User: The target is a tautomerase.

Target sequence: MPYVNIKITDEGVTQEHLERLIEGVTNLLVETLNKDPATTHVVIDIVPTDQWGVRGETVTRLRQCAREQQQPT

Starting minibinder: SNSKSYLFVIINVELDDEEDGKYVPLTVAIEITIGEDGDIDLFYDFIITFVDEFEPSEELEEKLKELAEKLAKFVAKIF

Backbone model:
Amino acid sequence: MPYVNIKITDEGVTQEHLERLIEGVTNLLVETLNKDPATTHVVIDIVPTDQWGVRGETVTRLRQCAREQQQPT
Amino acid sequence: SNSKSYLFVIINVELDDEEDGKYVPLTVAIEITIGEDGDIDLFYDFIITFVDEFEPSEELEEKLKELAEKLAKFVAKIF
Repeated sequence: MPYVNIKITDEGVTQEHLERLIEGVTNLLVETLNKDPATTHVVIDIVPTDQWGVRGETVTRLRQCAREQQQPT
Repeated sequence: SNSKSYLFVIINVELDDEEDGKYVPLTVAIEITIGEDGDIDLFYDFIITFVDEFEPSEELEEKLKELAEKLAKFVAKIF
């Protein structure tokens, strides 16, 4: 029984995105590993950028720093 | 040129190896960036974890690498 968890930063994710992800990931497990879609579970977590860290900083901070470099005041 | 990080995605796949009953976890970490002209660039990496004394076949390893690449490209296609 395959289990797939998808974590995505909360940056413009729509319901259509979620539905396409669930379907497409399930199909890729069929195509690549011959897994039965009837037993495949996909769970998606949309994660606030304050709760996701990369390179020692929150994604919130990473986006803030990028905006400051693009348009300094 | 300035590529901007746009989205982070982590996909964890947990599989039971039917022959040995072992878990085969695959983790794919994905960063999607947008270039100056609006083109989407994909950066990803992955980790395959096997338990002690289990050596996966070359076929299984190649399929897991193929899956990681396809997952990352599919995410980039959606967003």

All structures and binding effects here are computed, and none has been tested experimentally.

What happens with V to F at position 9, I to D at position 10 and K to M at position 70?

Model: On the binder's first strand, V9 touches target I8, while I10 pairs backbones with target K7 and contacts W52. Helix residue K70 meets target L28. The variant ranks worse than the start, which remains the reference. The pose shifts: F9 meets target I6 and V25, D10 pairs with target N5, and M70 adds target T32. The strand's slipped register may explain the loss.

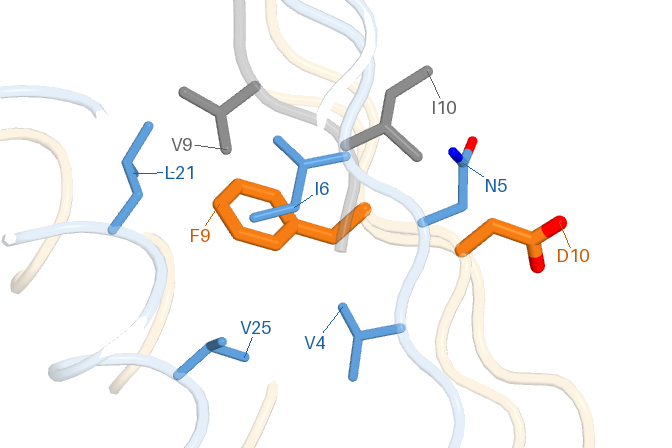
V to F at position 9 and I to D at position 10 near target N5, I6 and V25, with the old binder overlaid on the new pose (old side chains gray, new orange, target blue). Each close-up shows one of several predicted models, with close polar atoms joined by dashes; the text goes by what most predictions agree on, which may be fewer bonds.

User: What about F to M at position 74 and V to M at position 75?

Model: In the helix, F74 lies against target R20, L21, G24 and L28, and V75 grazes L21. The predicted effect is neutral, so neither is kept. M74 covers target G24, V25 and L28 while M75 reaches L21, perhaps an even trade in hydrophobic contact.

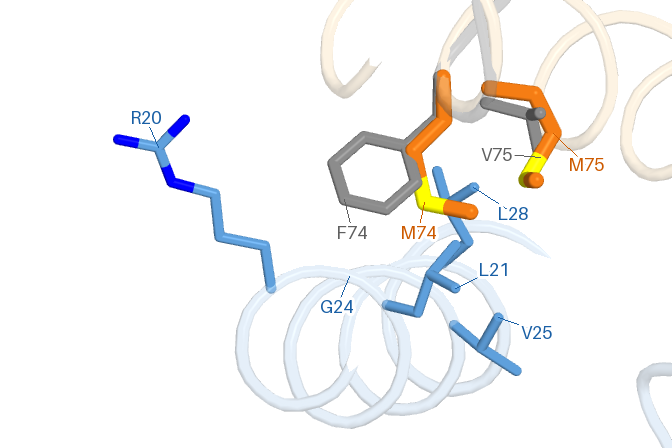
F to M at position 74 and V to M at position 75 beside target L21, G24 and L28.

User: And V to F at position 13 with I to Y at position 78?

Model: Binder strand residue V13 contacts target V4, and helix residue I78 rests on target H17, R20 and L21. This variant is predicted to bind far worse. F13 still meets V4, but Y78 retains only R20, and binder K4 and S5 lose their contacts. One or both rings may be too bulky.

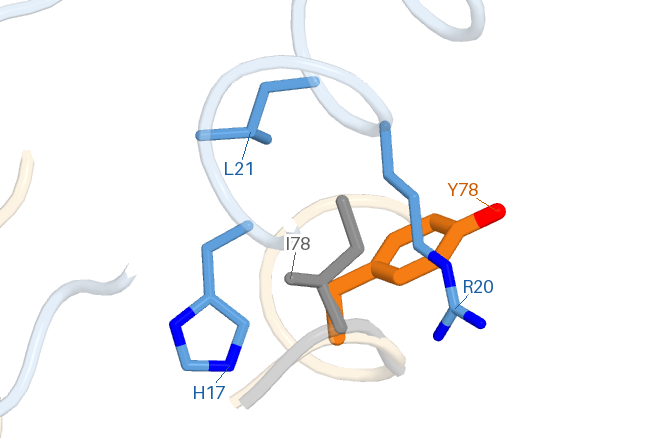
I to Y at position 78 with target H17, R20 and L21.

User: How about L to Y at position 7, F to N at position 8 and K to R at position 63?

Model: On the first strand, L7 touches target I8, and F8 pairs with target T9 while contacting W52, V54 and V59. Helix residue K63 meets target L33. The variant ranks better and becomes the reference. Y7 contacts target E11 and V13, hydrogen-bonding to E11's backbone. N8 keeps the pairing and W52 contact and bonds to target R63, replacing binder S5 there. The binder's R63 only skims target T32 and L33. The new hydrogen bonds may help, though no substitution is isolated.

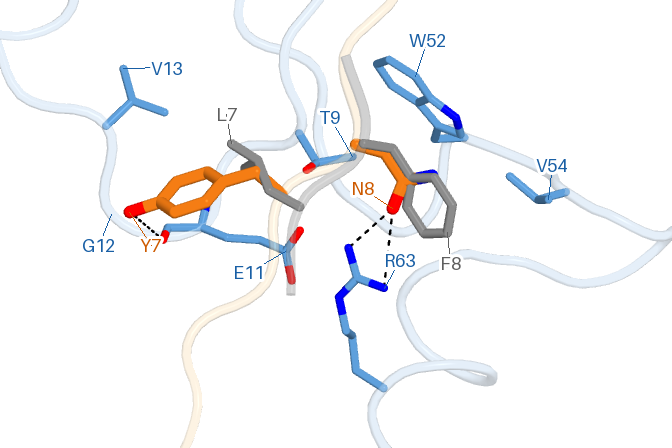
L to Y at position 7 and F to N at position 8 among target T9, E11, W52 and R63.

User: What of P to F at position 25 and F to L at position 79?

Model: P25, on the second strand, has no stable target contact, and terminal F79 touches target I8 and H17. The predicted effect is positive, making this the reference. F25 also lacks stable contact, L79 keeps only H17, and binder V75 now meets target L21. Leucine may let the helix settle, or removing proline may favor the strand, but the contacts leave this open.

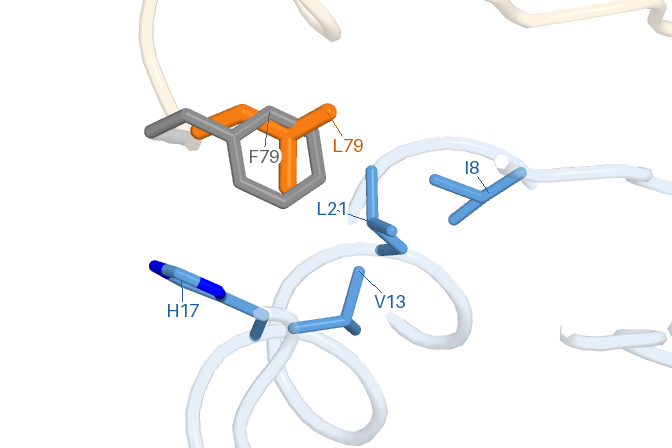
F to L at position 79 near target I8, H17 and L21.

User: And K to P at position 4, E to D at position 18 and I to V at position 78?

Model: In the binder's loops, K4 grazes target Q70 and E18 forms a salt bridge with target K35. I78 contacts target H17, R20 and L21. The variant ranks about the same, and the reference stays. P4 rests on Q70, the shorter D18 loses the bridge, and V78 keeps isoleucine's partners, suggesting a smaller branched side chain suffices.

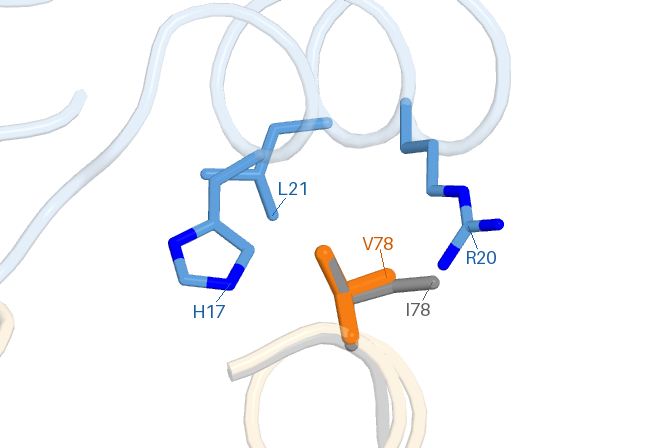
I to V at position 78 against target H17, R20 and L21.

User: What does K to R at positions 70 and 73 do?

Model: In the helix, K70 touches target L28, while K73 has no lasting partner. Predicted binding is essentially unchanged, so both lysines stay. R70 adds target T32 and a salt bridge with target E31, and R73 remains free. Binder D16 loses its bond to target M1, possibly offsetting the gain.

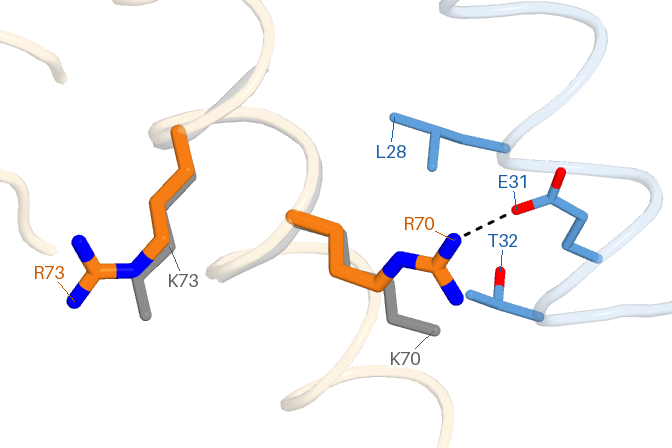
K to R at positions 70 and 73 with target L28, E31 and T32.

User: How about L to T at position 15, G to D at position 35 and K to R at position 70?

Model: L15 ends the first strand against target P2 and L33, second-strand G35 has no stable partner, and K70 meets target L28. The predicted effect is negligible, leaving the reference in place. T15 trades L33 for a hydrogen bond to target K35, R70 bridges to target E31, and D35 stays free. These polar gains may balance the lost packing and the loss of binder D16's bond.

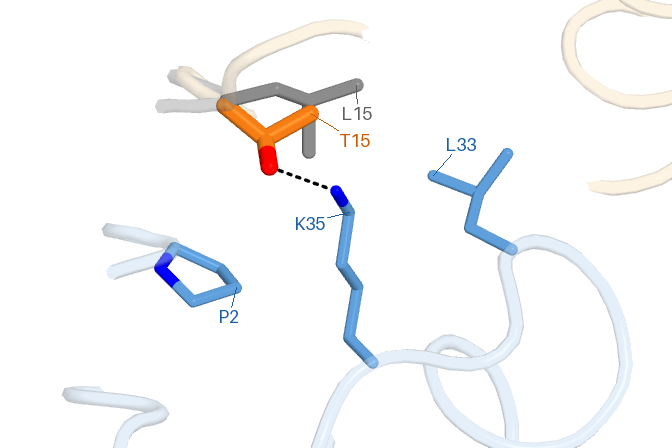
L to T at position 15 beside target P2, L33 and K35.

User: What about N to Y at position 8, I to T at position 10 and L to F at position 79?

Model: Binder N8 and I10 pair with the target strand and touch its W52, N8 bonds to target R63, and L79 meets target H17. The variant is predicted to bind worse. Y8 gains packing on target T9, V54 and V59 but loses the R63 bond, T10 keeps isoleucine's contacts, and F79 regains target I8 as binder V75 leaves target L21. Having aromatics back at 8 and 79 may undo earlier gains, though T10 could contribute.

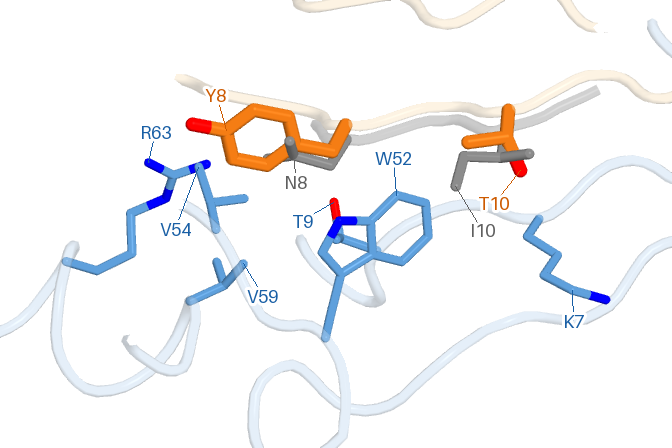
N to Y at position 8 and I to T at position 10 near target K7, T9, W52 and R63.

User: And I to T at position 11, E to F at position 14 and L to H at position 79?

Model: Along the binder's strand, I11 contacts target I6 and E14 pairs with target Y3, while terminal L79 touches target H17. The predicted effect is strongly negative. T11 only brushes target V4 and I6, F14 touches Y3 without the backbone bond, and H79 has no stable contact. Weaker pairing and less hydrophobic burial probably both matter.

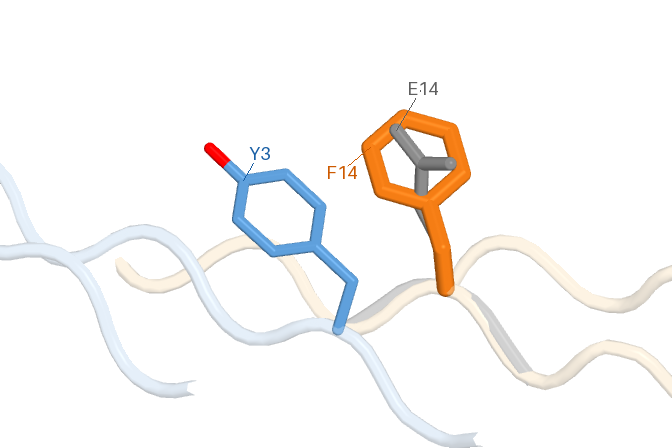
E to F at position 14 beside target Y3.

User: What if L to T at position 15 comes with E to L at position 61?

Model: Binder L15 touches target P2 and L33, and helix residue E61 has no lasting partner. This ranks level with the reference and is not adopted. L61 stays free, while T15's hydrogen bond to target K35 may again compensate for losing L33 and binder D16's bond.

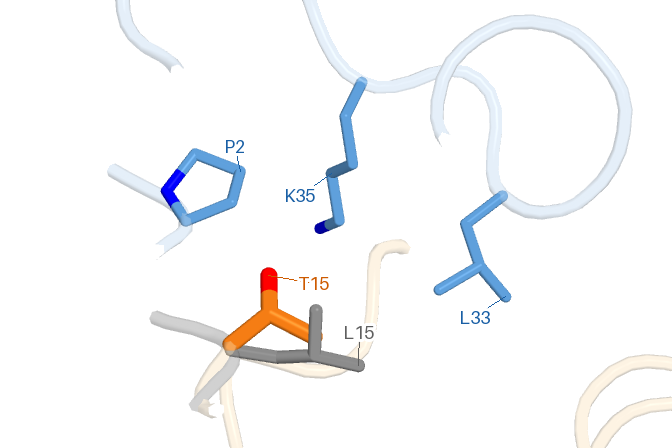
L to T at position 15 with target P2, L33 and K35.

User: How do N to S at position 8 and E to D at position 66 fare?

Model: Binder N8 engages target T9, W52 and R63, and helix residue E66 leans on target T32. Predicted binding hardly changes, so the reference holds. S8 reproduces asparagine's contacts, while D66 only grazes T32. Either small polar residue seems to serve at position 8.

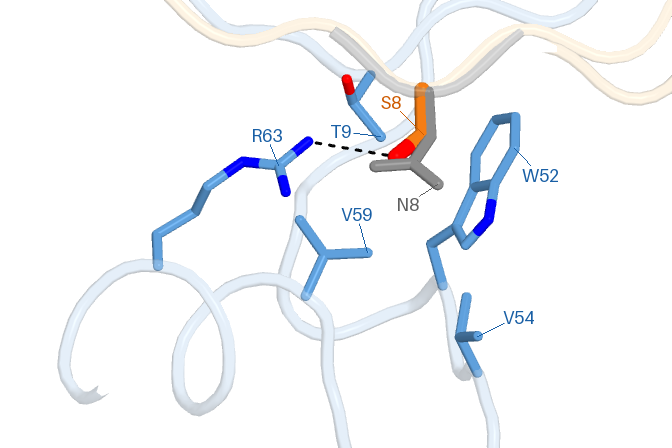
N to S at position 8 among target T9, W52 and R63.

User: And I to V at position 10 with L to Y at position 67?

Model: Binder I10 engages target K7 and W52, and helix residue L67 sits among target L28, L29, T32 and L33. The predicted effect is neutral, and neither carries forward. Both replacements preserve those contacts. Y67 adds a hydrogen bond to target V25's backbone, perhaps offset as binder L15 loses L33 and binder L71 loses L28.

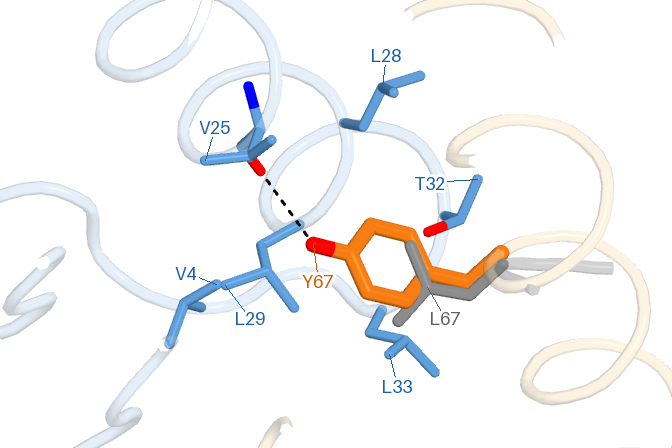
L to Y at position 67 near target V25, L28, L29, T32 and L33.

User: What about S to L at position 3, L to T at position 15 and D to E at position 16?

Model: In the binder's loops, S3 has no stable partner and D16 bonds to target M1's backbone. L15 contacts target P2 and L33. The variant ranks about equal, so the reference stands. L3 stays free, while T15 and E16 both hydrogen-bond with target K35, apparently a fair exchange for L33 and M1.

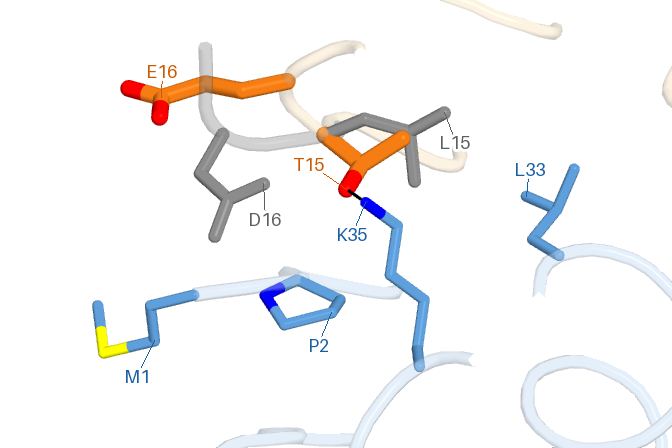
L to T at position 15 and D to E at position 16 beside target M1, P2, L33 and K35.

User: What comes of N to G at position 2, L to M at position 71 and L to T at position 79?

Model: Loop residue N2 has no lasting contact, helix residue L71 touches target V25 and L28, and L79 meets target H17. Predicted binding is similar, and the reference is retained. G2 stays free, M71 keeps both partners, and T79 just brushes H17. Methionine plausibly fills the same hydrophobic space as leucine.

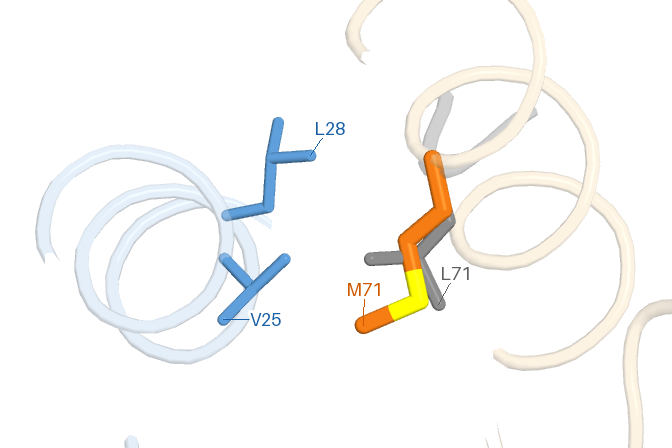
L to M at position 71 against target V25 and L28.

User: And Y to R at position 6, L to K at position 71 and L to Y at position 79?

Model: Strand residue Y6 rests on target R63 and bonds to target Q70. L71 contacts target V25 and L28, and L79 meets target H17. The variant ranks far worse. Its pose is too uncertain to assign contacts. Placing lysine's charge on a hydrophobic patch is a plausible cause, but the other substitutions may contribute.

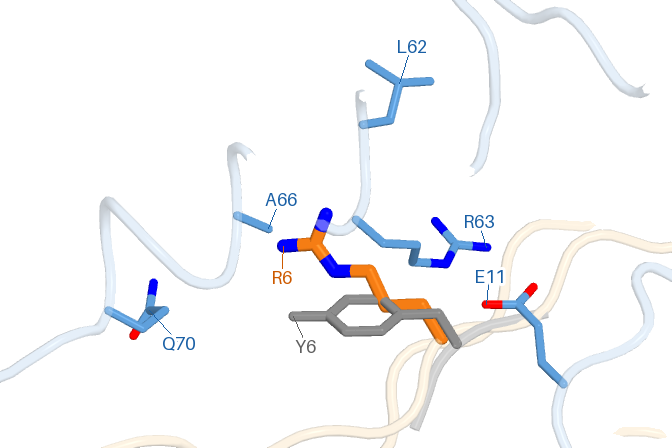
Y to R at position 6 with target R63, A66 and Q70.

User: Which design is best overall, and what does this target want?

Model: The best carries L to Y at position 7, F to N at position 8, P to F at position 25, K to R at position 63 and F to L at position 79. It is predicted to bind far better than the start, with a confidently modeled interface.

Its sequence: SNSKSYYNVIINVELDDEEDGKYVFLTVAIEITIGEDGDIDLFYDFIITFVDEFEPSEELEERLKELAEKLAKFVAKIL

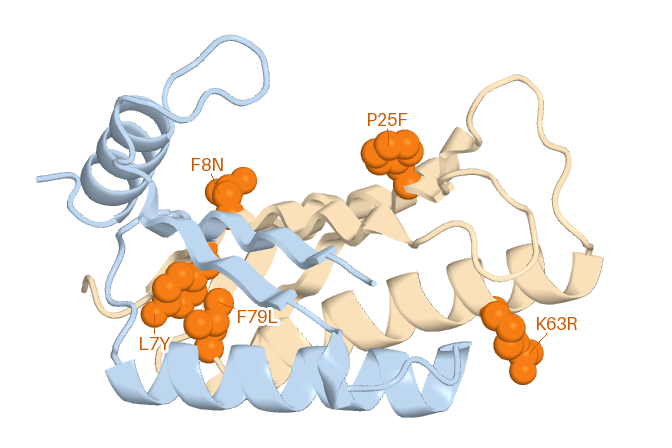
The whole final complex, with the target pale blue, the binder pale orange and side chains that differ from the start as orange spheres.

The predictions favor a binder strand whose positions 8, 10, 12 and 14 pair with target T9, K7, N5 and Y3, with aliphatic side chains at 9, 11 and 13 facing target I8, I6 and V4. The better designs have tyrosine at 7 and a small polar residue at 8 that reaches target R63.

They also favor hydrophobic side chains at binder positions 67, 71, 74, 75 and 78, covering the target helix from H17 to L33, with isoleucine or valine at 78. Positions 15 and 79 accept leucine or threonine, and extra polar contacts at the rim bring no clear predicted gain.

The changes to avoid, each seen only in combination, are bulky rings at 9, 13, 14 or 78, aromatics at 8 or 79, a polar residue at 11, and charge at 10 or 71.